Interviewer: The target is a nitroreductase family protein from Bacillales: MRRINNTTKNIKESIDLLETMSNIVNVRHFESRSIPIKTLNLLFEAFSLGPSLANQQPWEIIEIEQEEVRKIVKATLDPFLTVGTTGGQSWLSSSPHVYLIINDLRRAEARIGQVGQVFSTQDTFAALQNLRIYAQIEGVGTSVVREFDTDLLKKELKIPDAYSPVAILAMGYSIDEPEIPPRFTFHEILHKGGVED

The starting binder is a nanobody, numbered sequentially along its chain: QVQLQESGGGLVQAGGSLRLSCAASGTNFNRYTYGWYRQAPGKERELVAGILRTGFPLYADSVKSRFTISRDNAKNTVYLQMNSLKPEDTAVYYCAAFRAGRSNLEYWGQGTQVTVSS

The predicted pose of the binder on its target:
């Protein structure tokens, strides 16, 4: 069992980690070149380190073959219409690496029934964030797509009923420098004793 | 590419104050984290204060409570307010800009001398 290490008194380490986190944005314009396999393995290792309820580790990850990415696109919802796009997030087709993250419903529900699906989804997104932080250190761009028709996605990819799709992950090297949107500071989100109406 | 220019150094008596400035040009100032490093003769360069894009500051224990780092995004400038100066604060002070990513991009200024006399 790994311990949490609280020896981050080195100001440089603190700055480097916070800087890494601050630069994480969804990247949607990727170079065609592949990520080295050693880097991919470390990214998924970082994912696997995520804590979960009762350590149940509900997640499974499907690597989507490039010729199958259109099935992913077909199921995605596009809140931002792209000229020439019919019903999907077509930019996914230009990503060199596409994954579908799913939860095993049997593990998710084993301890607490159907409410376990909510907790396992929360845990899976927390684990996914580990991957995204590590990717930023490696200069790998990431995007997470949650806007999809779950039933259509399961039909297109023949996902068994025992699994529930959680997120689509795209990875690659960014063609451009995506703008980092402004974020609230901790002063704006941390409240003492409660919140006001 | 970022270019950094420090100013505000000089000679001051112990217990005095100085304010260093670091003017940045050549890139989007708001995208970088900034730090002040110092190097005394014969010693390694050490980071004494950093400031994130959000304005959140971090300090080395040796200067905590005496130094204050700030940034003015409208003027593309980073400041280091140094109070209660001690002879051991004597060093060349360097401004640095960096961003984590594909490469560890770091840009450095030329430095400004701070000398604290007893």

Designer: All structures and binding outcomes here are computed predictions, not measurements.

Interviewer: The first design edits the binder from T to I at position 33, where T33 hydrogen-bonds to target E19. Upgrade or downgrade?

Designer: A predicted downgrade. The nanobody finds no reliable placement, perhaps because it needs that hydrogen bond here.

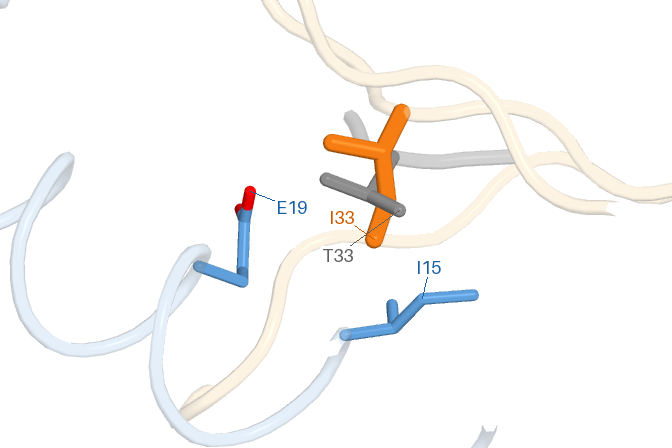
T to I at position 33 near target I15 and E19, with the old side chain gray, the new orange and target residues blue. Dashes in these pictures mark polar contacts in a single prediction; some don't hold up in repeat predictions, and the text doesn't count them.

Interviewer: Take R to L at position 31 and F to W at 98. R31 forms a salt bridge with target E177, and F98 rests against target I15. Bad news?

Designer: No, good news: predicted binding rises sharply, and this becomes the parent sequence. L31 still touches E177, while W98 lies against target K12 and hydrogen-bonds to target D16. Tryptophan's ring NH, which phenylalanine lacks, may help, though either edit could contribute.

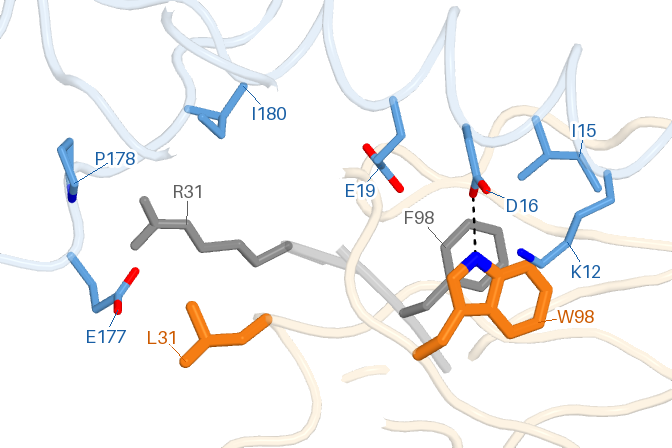
R to L at position 31 and F to W at 98, near target K12, D16 and E177.

Interviewer: What do G to W at position 50 and L to V at 58 do to affinity? G50 grazes target I15; L58 covers target S14, I15 and L18.

Designer: They lower predicted affinity greatly, leaving no dependable pose. Tryptophan may crowd the target helix, and valine may reach it poorly.

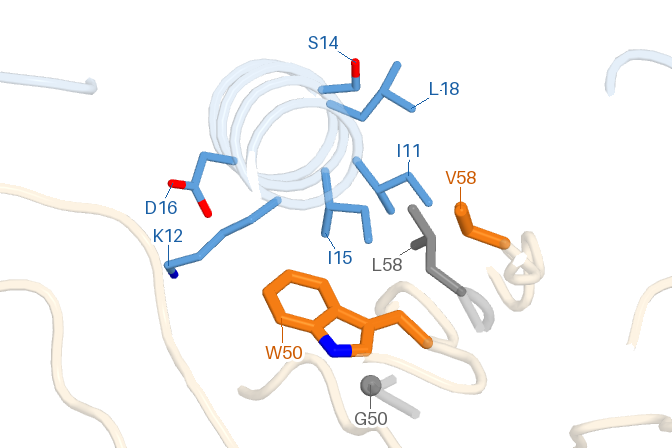
G to W at position 50 and L to V at 58, near target S14, I15 and L18.

Interviewer: Should L to I at position 58 with W to Q at 98 be avoided? L58 sits on that helix, and W98 engages target K12 and D16.

Designer: Yes, modelled binding drops steeply, with no trustworthy placement. Glutamine can hydrogen-bond, but probably cannot replace a broad aromatic surface.

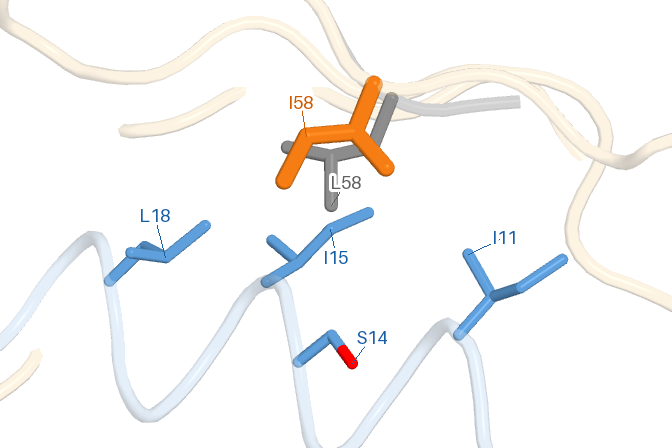
L to I at position 58, near target I11, S14, I15 and L18.

Interviewer: F56 touches target F186, and L58 spans target S14, I15 and L18. After F to W at position 56 and L to A at 58, does binding go down?

Designer: Yes, it is predicted to. W56 keeps F186, but A58 reaches only I15, and binder E106 loses its salt bridge to target K12. Thinner helix coverage is a plausible cause.

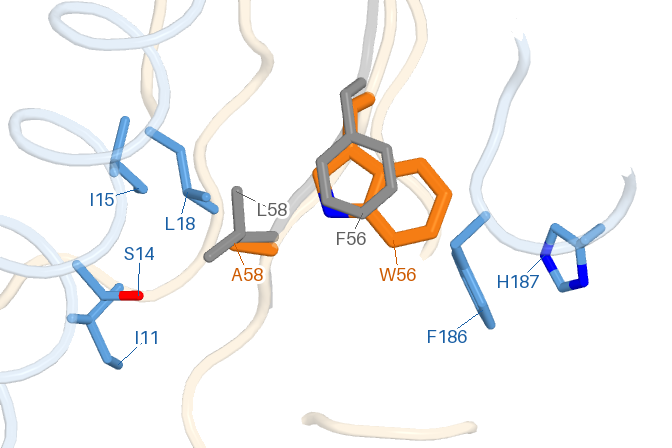
F to W at position 56 and L to A at 58, near target I15, L18 and F186.

Interviewer: L31 leans on target E177, and T33 hydrogen-bonds to target E19. Is L to Y at position 31 with T to A at 33 a gain, a loss or neutral?

Designer: A computed loss. Y31 and A33 touch the same partners, but the hydrogen bond disappears, as does binder E106's bridge to target K12. Those losses may outweigh binder R53's added contact with target I180.

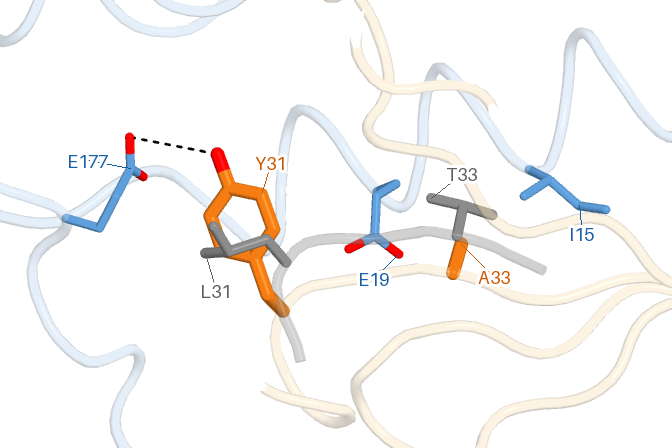
L to Y at position 31 and T to A at 33, near target E19 and E177.

Interviewer: Now N to D at position 28 and W to F at 98. N28 has no stable partner, while W98 meets target K12 and D16. Upgrade or downgrade?

Designer: A large predicted downgrade, without a settled pose. Phenylalanine cannot donate the hydrogen bond to D16, though the new negative charge could also matter.

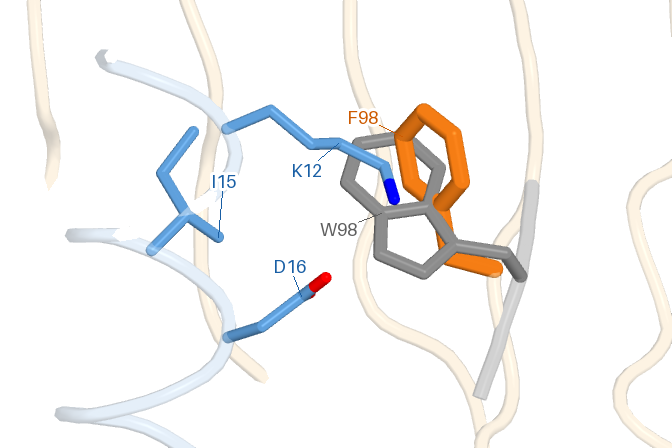
W to F at position 98, overlaid on the parent's pose near target K12, I15 and D16.

Interviewer: Are L to I at position 31 and L to N at 52 bad news? L31 touches target E177; L52 lies against target I15, L18 and E19.

Designer: Yes, predicted binding suffers badly. I31 has no consistent contact, and N52 loses L18. A polar amide probably suits this greasy patch poorly, but the edits' effects cannot be separated.

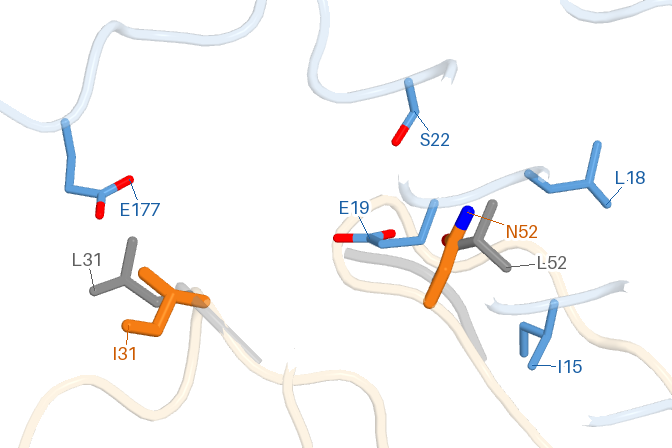
L to I at position 31 and L to N at 52, near target I15, L18 and E177.

Interviewer: What do L to H at position 31 and L to A at 58 do? L31 meets target E177, and L58 meets target S14, I15 and L18.

Designer: They lower expected affinity. H31 keeps E177, A58 retains only I15, and binder E106's bridge to target K12 goes. Both designs with A58 decline, suggesting alanine is too small.

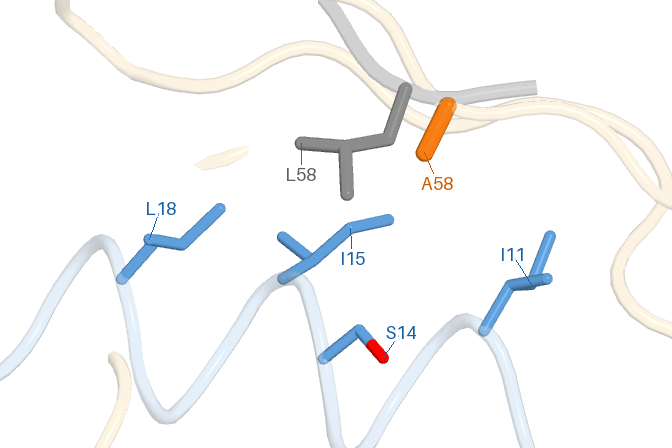
L to A at position 58, near target S14, I15 and L18.

Interviewer: Should L to I at position 58 alone be avoided, given leucine's contacts with target S14, I15 and L18?

Designer: Not necessarily; it is predicted to be neutral, and the parent sequence keeps L58. Isoleucine trades target L18 for I11, apparently with comparable packing. That implicates Q98 in the earlier paired loss.

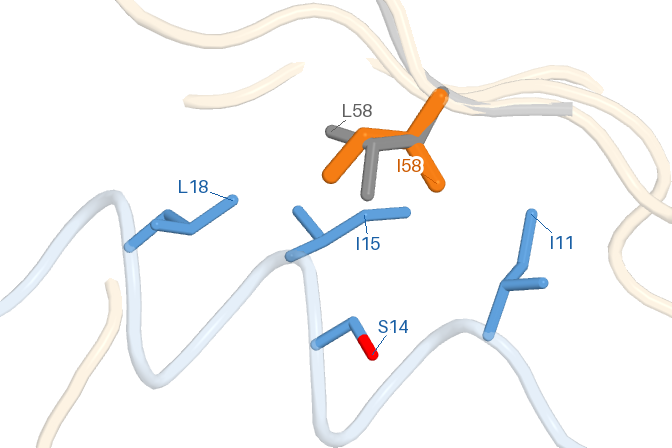
L to I at position 58, near target I11, S14, I15 and L18.

Interviewer: T33 and the backbone of R53 hydrogen-bond to target E19, and R53 also bonds to target N23. After T to R at position 33 and R to H at 53, does binding fall?

Designer: Yes, steeply in the prediction, and no convincing pose emerges. Arginine may be too bulky at 33, and histidine too short at 53.

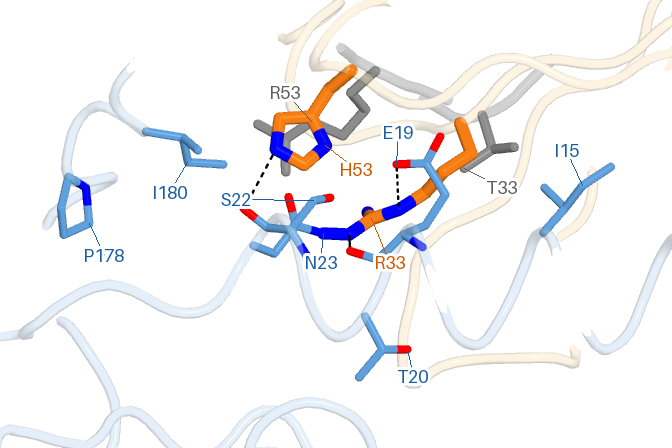
T to R at position 33 and R to H at 53, near target E19, S22 and N23.

Interviewer: Label L to G at position 58 as gain, loss or neutral. It removes the side chain covering target S14, I15 and L18.

Designer: A large predicted loss. G58 only brushes target I11 and I15. Binder R53 gains a salt bridge to target E19, but lost packing and added flexibility probably dominate.

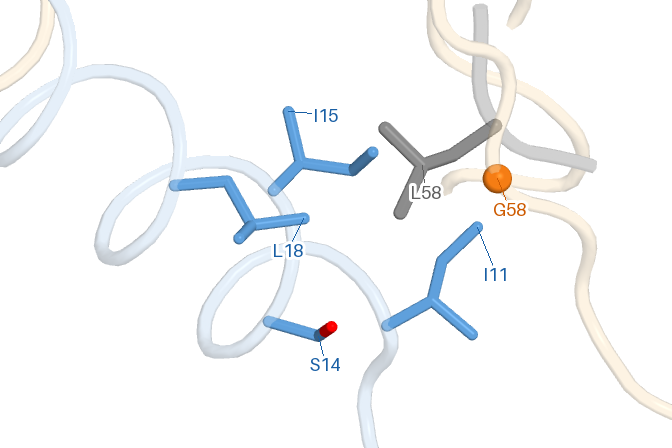
L to G at position 58, near target I11, S14, I15 and L18.

Interviewer: T33 still hydrogen-bonds to target E19. On the current parent sequence, is T to I at position 33 an upgrade or a downgrade?

Designer: A predicted upgrade, and it is carried forward. I33 nestles against target I15 and E19, while binder R53 forms a salt bridge with E19. The same edit hurt the starting design, so L31 and W98 may together steady a pose where extra packing pays off.

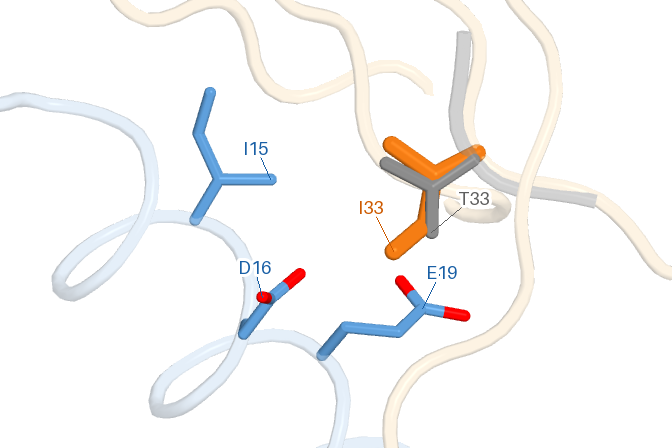
T to I at position 33, near target I15, D16 and E19.

Interviewer: Consider L to K at position 31 and R to A at 102. L31 touches target E177; R102 has a salt bridge to target E138 and a backbone hydrogen bond to target I137. Bad news?

Designer: Yes, computed binding suffers. K31 gains a bridge to E177, while A102 keeps only the backbone bond. The new charge pair may not repay the lost one.

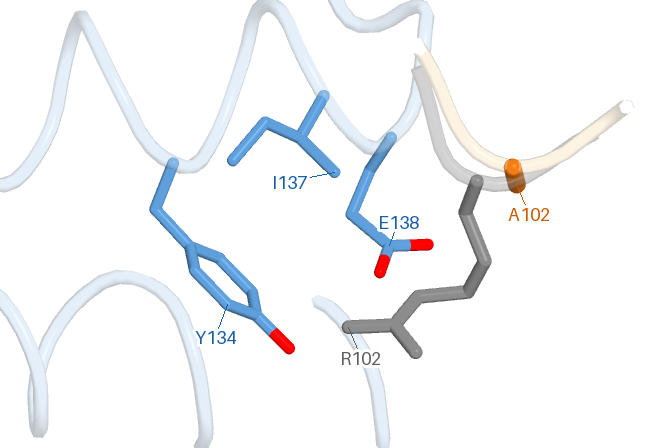
R to A at position 102, near target Y134, I137 and E138.

Interviewer: What do G to M at position 50 and R to G at 102 do to affinity? G50 skims target I11 and I15; R102 holds target I137 and E138.

Designer: They lower predicted affinity sharply, leaving the placement uncertain. As with tryptophan, position 50 may lack room, although glycine could also loosen the loop at 102.

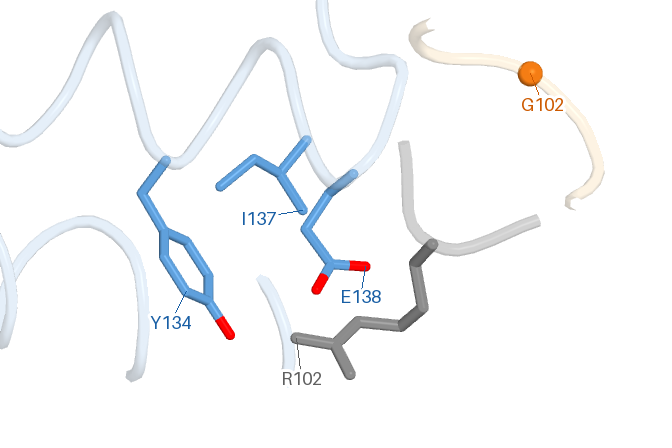
R to G at position 102, overlaid on the parent's pose near target I137 and E138.

Interviewer: Is T to I at position 54 with R to P at 102 a gain, a loss or neutral? T54 hardly reaches target S22, and R102 engages target I137 and E138.

Designer: A predicted gain, and both edits join the parent sequence. I54 settles against S22, P102 against target E138 and G139, and binder R53 reaches target I180. Added packing and a stiffer loop may outweigh the lost polar bonds, but neither edit is isolated.

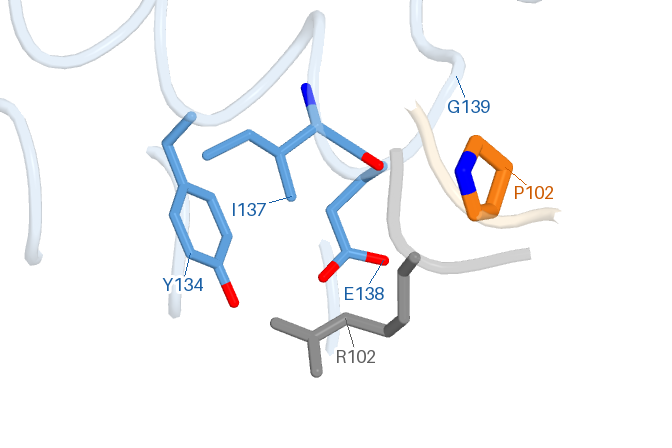
R to P at position 102, near target I137, E138 and G139.

Interviewer: Which design is best overall?

Designer: That one, with L31, I33, I54, W98 and P102. It has a confident modelled interface and far better predicted binding than the start: QVQLQESGGGLVQAGGSLRLSCAASGTNFNLYIYGWYRQAPGKERELVAGILRIGFPLYADSVKSRFTISRDNAKNTVYLQMNSLKPEDTAVYYCAAWRAGPSNLEYWGQGTQVTVSS

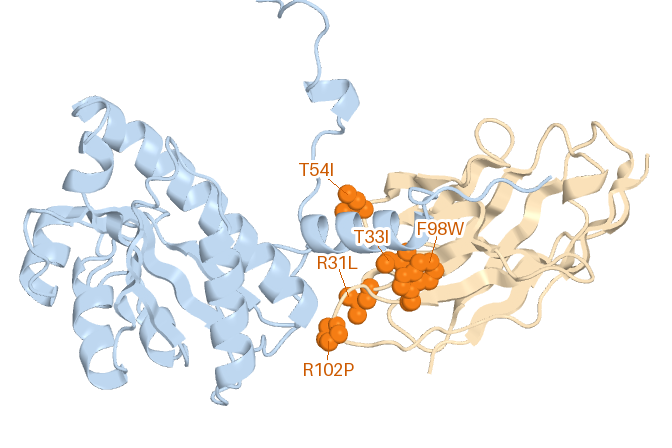
The final complex, with the target pale blue, the binder pale orange and side chains changed from the start as orange spheres.

Interviewer: What does this target want from a binder?

Designer: The predictions favor hydrophobic cover along the target helix from I11 to S22, supplied by binder I33, L47, L52, I54, F56 and L58. Isoleucine also serves at 58, while I33 helps only after L31 and W98 are present.

Polar anchors surround that patch: binder W98 pairs with target D16, R53 with target E19 and N23, E106 with target K12, and R99 with target E177. Binder L31 and P102 rest on target loops without needing a charge.

The predictions disfavor tiny side chains at binder position 58 and replacing W98. Paired edits also caution, less firmly, against bulk at 50, a polar residue at 52, and R33 combined with H53.